Binder design against Cytochrome C from Sulfurovum

The target is Cytochrome C from Sulfurovum.

Target sequence: MKKRLSTATLILLISISFPTLSTANAKQGQRIYKKKLQKKCGFSAVRFARNHTQAEWEDIYNSGNFTAEAQKICPEIDIMKIKEKWWKELYAFSFKYAKDGIEPNGCND

Starting minibinder: QKEDNFEAAEESMEKAYALVERVDALENEQPDDPESGELDALYDETYRAIREMKSRFSDSVIRRVYEELSRQANGKEKSLLRRLMLVIESLQ

All structures and binding effects here are computed, and experiments would be needed to confirm them.

Design 1 makes the substitution L86->H in helix 4 of the binder and is predicted to stabilize the complex relative to the start. Leucine rests against target W87. Histidine keeps that contact, reaches target T67 and forms a hydrogen bond with target E84, suggesting that a polar ring suits this partly polar patch. This design becomes the reference, the best so far, on which new substitutions are made.

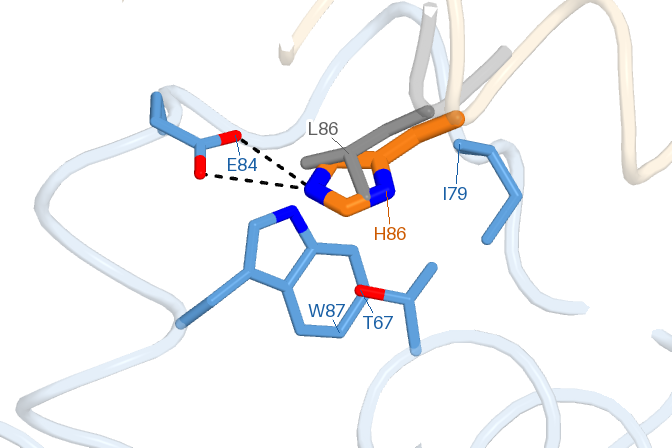
Binder L86->H beside target T67, I79, E84 and W87, with the old side chain gray, the new one orange and target residues blue. Throughout, dashed lines are the polar contacts of just the one model drawn; the text counts only contacts that most of the models share.

Design 2 combines E35->Q, Y43->Q, Y47->F and S79->N. The predicted effect is strongly negative, and the binder cannot be placed reliably. In the reference, binder E35 forms a salt bridge with target K81, binder Y43 lies against target M80 and K81, and binder Y47 hydrogen-bonds to target D78 and the M80 backbone. Removing a charge, a ring and a hydroxyl could undermine all of these, but their separate costs are unknown.

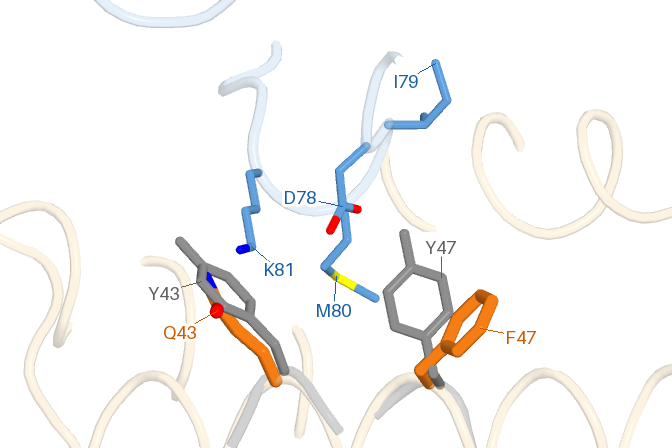
Binder Y47->F and Y43->Q with target D78, I79, M80 and K81.

Design 3, with D24->E, N28->D, E35->D and Y43->R, is predicted to stabilize the complex. In helix 1, binder D28 turns a hydrogen bond with target K83 into a salt bridge, while binder E24 makes no lasting contact. Binder D35, in a loop, keeps the bridge to target K81. Binder R43 still lies against target M80 and K81, though its positive charge is close to that lysine's. Binder Y47 loses its packing against target D78 and its bond to the M80 backbone. The new charge pair may outweigh these costs, but no substitution is tested alone. All four enter the reference.

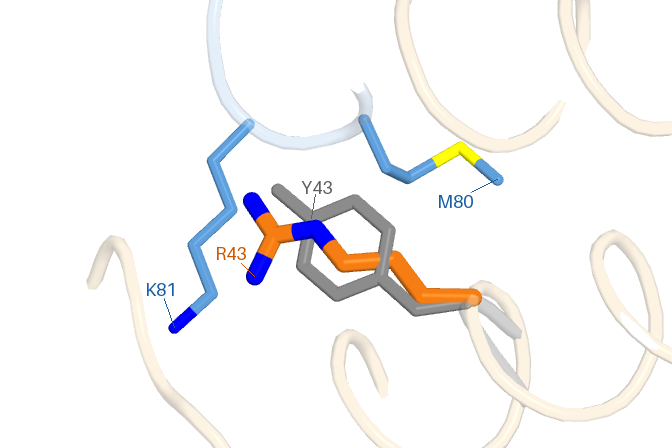
Binder Y43->R with target M80 and K81.

Design 4 introduces R83->E in helix 4 and is predicted to destabilize the complex greatly. The arginine hydrogen-bonds to the backbone of target M80, whereas glutamate bonds to the backbone of target E84 in a shifted pose. Binder E27 gains a salt bridge to target K83, but the bridges from binder D28 to target K83 and from binder R82 to target E84 disappear, and binder D40 approaches the like charge of target D78. The arginine probably helps hold the binder in register.

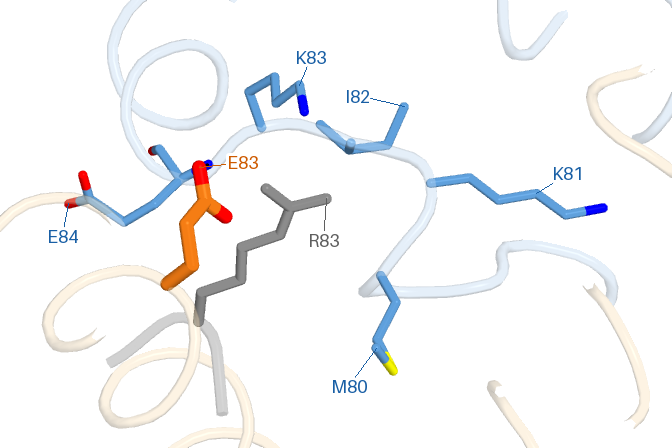
Binder R83->E with target M80 through E84.

For design 5, N74->L, the predicted effect is about neutral. Neither side chain at this binder loop position engages the target steadily, so the added hydrophobic surface apparently finds no partner. The reference keeps N74.

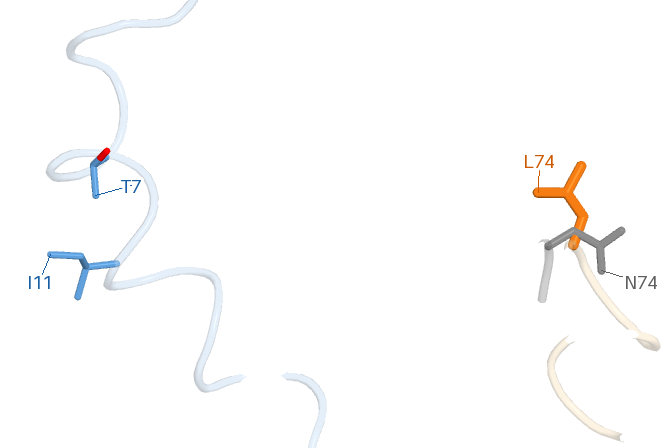
Binder N74->L with target T7 and I11.

Design 6 places E27->W in helix 1, with a strongly negative predicted effect. The glutamate sits against target K83, and with tryptophan no dependable pose emerges. A bulky, uncharged ring is plausibly a poor replacement for an acid beside this lysine.

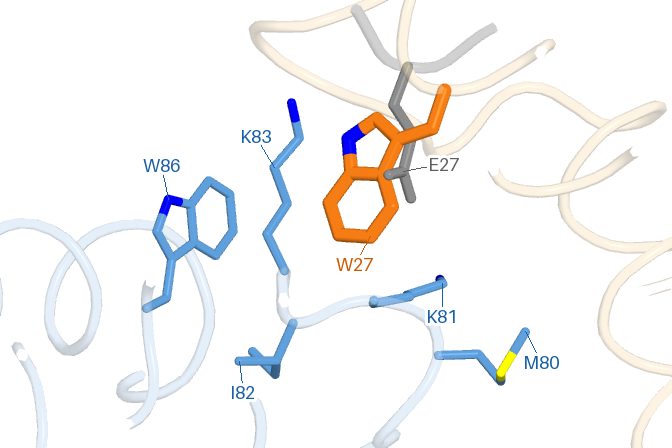
Binder E27->W with target M80, K81, I82, K83 and W86.

Design 7 carries S79->E in helix 4 and leaves predicted stability essentially unchanged. Serine only grazes target E84, while the longer glutamate packs against it. Any benefit may be offset by bringing two acids together, and the substitution is not kept.

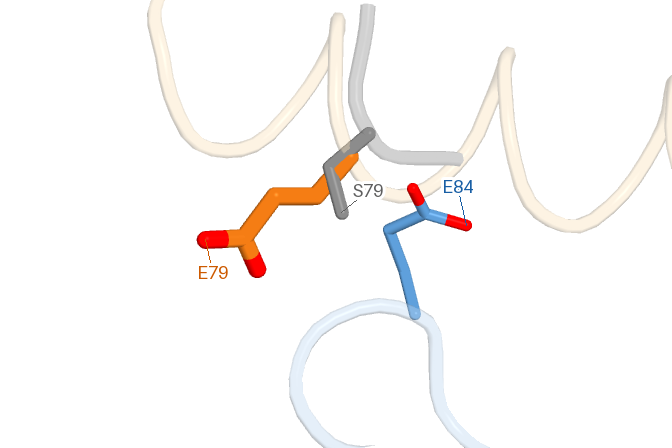
Binder S79->E with target E84.

Design 8 pairs E27->N with Y47->F and is predicted to destabilize the complex severely, leaving the pose uncertain. Asparagine removes an acid beside target K83, and phenylalanine lacks the hydroxyl for a hydrogen bond to target D78. Either loss, or both, could be responsible.

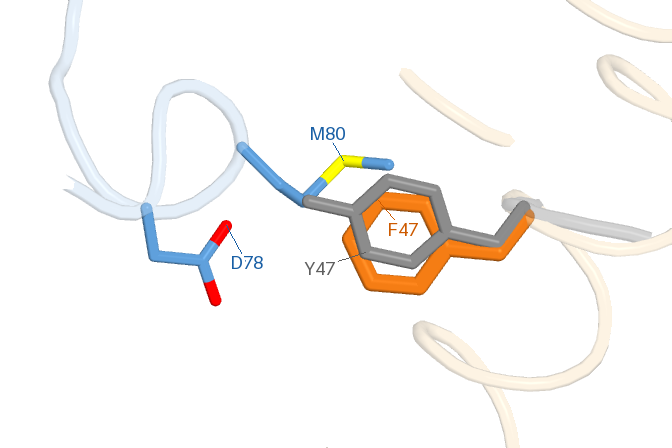
Binder Y47->F with target D78 and M80.

In design 9, S79->K has a strongly negative predicted effect. Lysine, like serine, only brushes target E84, so the contacts do not explain the result. An opposite charge nearby does not guarantee a salt bridge.

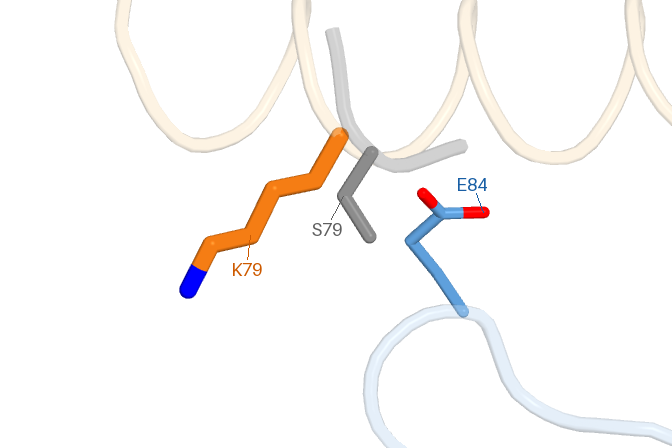
Binder S79->K with target E84.

Design 10 makes E77->D and V87->P, both in helix 4, and is predicted to destabilize the complex substantially. Binder position 77 has no steady contact before or after. Valine packs against the hydrophobic target pair I79 and M80, which proline hardly reaches, and binder S90 also loses its contact with target I79. New hydrogen bonds from binder R43 and Y47 to the target M80 backbone do not compensate. Proline, which tends to distort helices, is the likelier cause, although it is not tested alone.

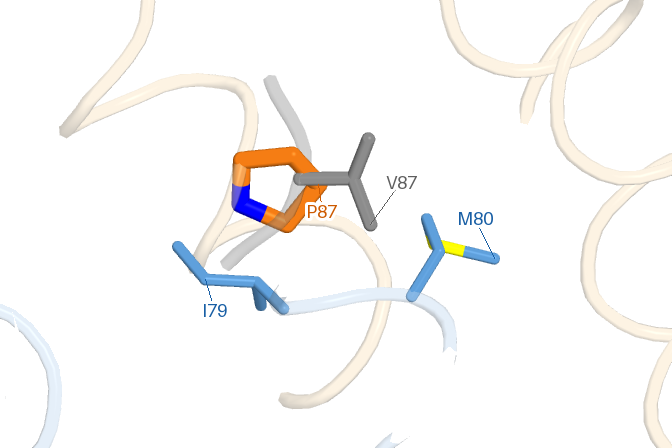
Binder V87->P with target I79 and M80.

Design 11 brings together Q72->M, R83->Y, H86->N and S90->Q. The predicted effect is strongly negative, with no trustworthy placement of the binder. Binder Q72 has no regular partner in the reference, but the other three residues form much of the helix 4 face that meets target T67, I79, M80, K83 and E84. Replacing them together probably disrupts both packing and hydrogen bonding.

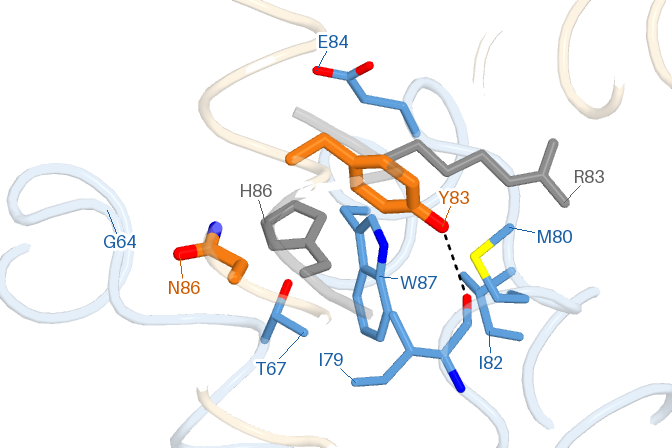
Binder R83->Y and H86->N with target T67, I79, M80, I82, E84 and W87.

With N74->P and S79->A, design 12 is predicted neither to stabilize nor to destabilize the complex appreciably. The loop proline makes no sustained contact, and alanine settles against target E84 as the pose shifts. The serine hydroxyl seems dispensable, but the reference stays as it is.

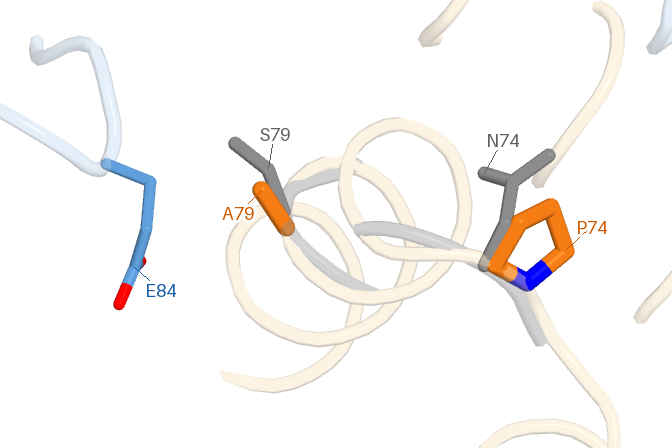
Binder S79->A and N74->P with target E84.

Design 13 combines R43->F, A73->I, E77->Y and S90->V and is predicted to destabilize the complex greatly. In the reference, binder R43 lies against target M80 and K81 and binder S90 against target I79, while binder A73 and E77 have no steady partners. The new design gives no reliable pose, so the cause is unresolved, but more hydrophobic side chains do not automatically improve the modelled fit.

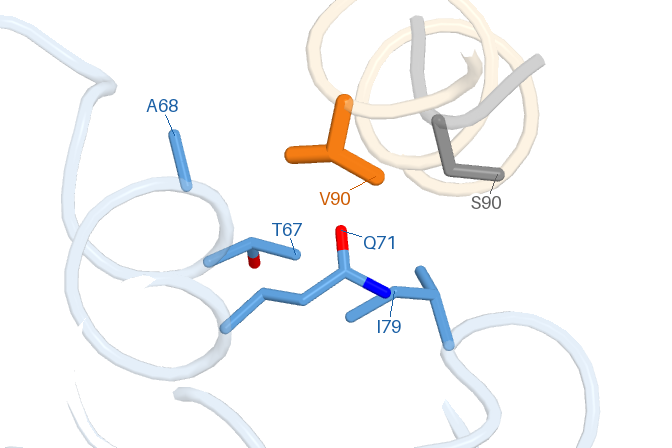
Binder S90->V with target T67, A68, Q71 and I79.

Design 14 makes H86->Y, and the predicted effect is roughly neutral. Tyrosine gives up the hydrogen bond to target E84 but packs against target T67 and W87, and binder S79 picks up a bond to target E84. These exchanges appear to balance. Histidine remains in the reference.

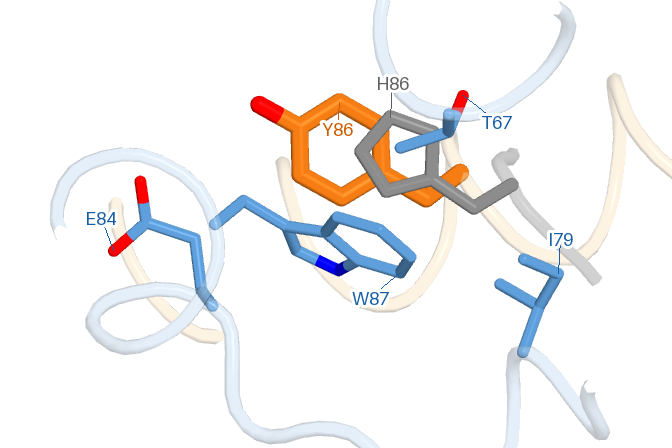
Binder H86->Y with target T67, I79, E84 and W87.

For design 15, A73->Y with R83->L, the predicted effect is strongly negative and the pose is undetermined. Binder A73 is a loop residue without a steady contact, so suspicion falls on the loss of binder R83. A leucine side chain cannot donate a hydrogen bond to the target M80 backbone, a bond also lost in design 4.

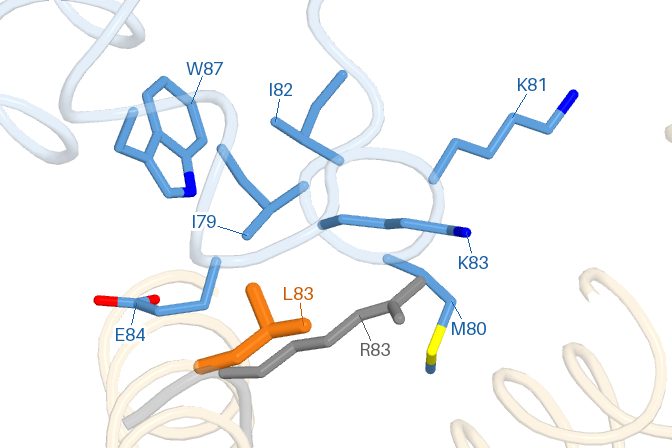
Binder R83->L with target I79 through E84 and W87.

Design 16 changes helix 2 with R43->M and Y47->F and is predicted to destabilize the complex severely. Methionine removes the like charge near target K81, yet no convincing pose results. Every design containing Y47->F fares this way, which points to the hydrogen bond with target D78, although other substitutions accompany it each time.

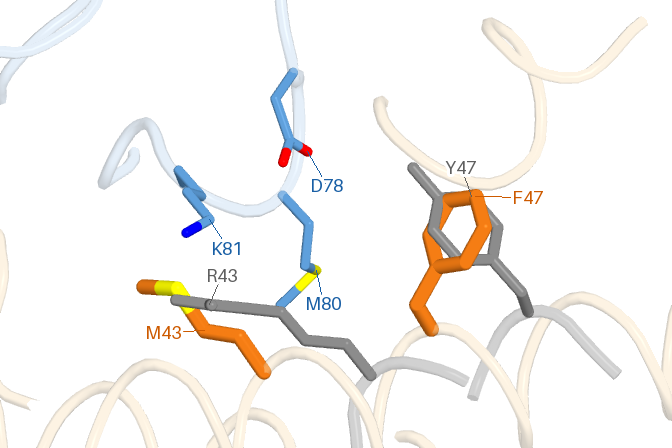
Binder R43->M and Y47->F with target D78, M80 and K81.

In design 17, H86->M has a negative predicted effect. Methionine rests on target W87, as the original leucine does, and loses histidine's contacts with target T67 and E84. The pose shifts, binder Y47 packs against target D78, and binder S79 bonds to target E84. That last bond also appears in design 14, so reaching target T67 may be what sets histidine and tyrosine apart from leucine and methionine.

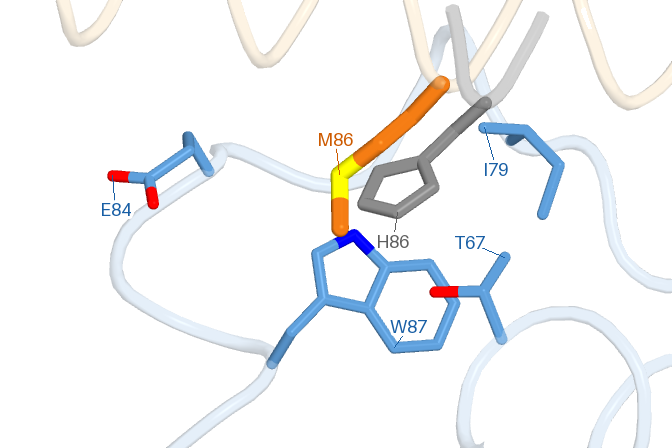
Binder H86->M with target T67, I79, E84 and W87.

Design 18 pairs V20->I with S79->D and is predicted to stabilize the complex. From helix 1, isoleucine just reaches target M80, where valine has no steady contact. Aspartate packs against target E84, and binder R83 gains a hydrogen bond to the backbone of target I82. That bond may account for the gain better than two neighboring acids do, but neither substitution can be credited alone. Both enter the reference.

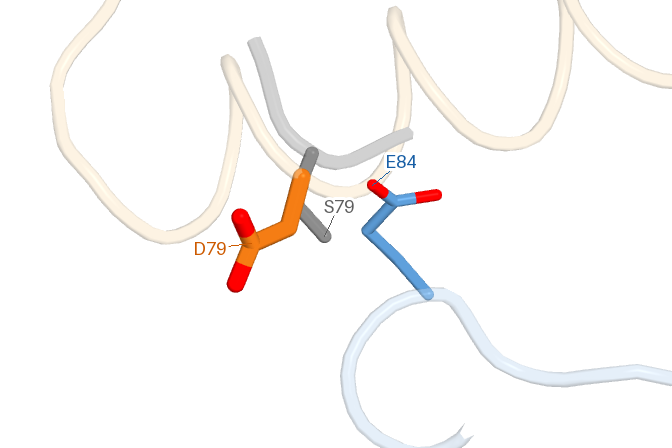
Binder S79->D with target E84.

Design 18 is the best overall, with a confidently modelled interface and a complex predicted to be far more stable than the starting one. It carries V20->I, D24->E, N28->D, E35->D, Y43->R, S79->D and L86->H.

Final sequence: QKEDNFEAAEESMEKAYALIERVEALEDEQPDDPDSGELDALRDETYRAIREMKSRFSDSVIRRVYEELSRQANGKEKDLLRRLMHVIESLQ

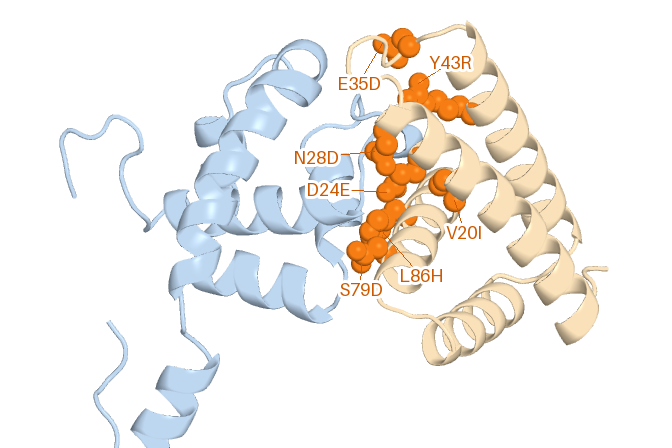
The whole final complex, with the target pale blue, the binder pale orange and side chains that differ from the start as orange spheres.

The predictions favor a binder that covers target I79 and M80 and meets the surrounding charges and backbone with polar groups. Binder R43, T46, Y47, V87 and S90 supply that cover, with the tyrosine also bonding to target D78. Acids at binder positions 27 and 28 suit target K83, an acid at 35 suits target K81, and binder R82 pairs with target E84. Binder position 83 favors arginine, a long hydrogen-bond donor that reaches the target backbone, and position 86 favors a polar ring, histidine or tyrosine, that reaches target T67. Binder position 79 accepts small or acidic side chains.

Single substitutions in the binder argue against tryptophan at 27, lysine at 79, glutamate at 83 and, less strongly, methionine at 86. With less certainty, because they occur only in combinations, the predictions also disfavor removing the Y47 hydroxyl, putting an uncharged residue at 83 and placing proline at 87.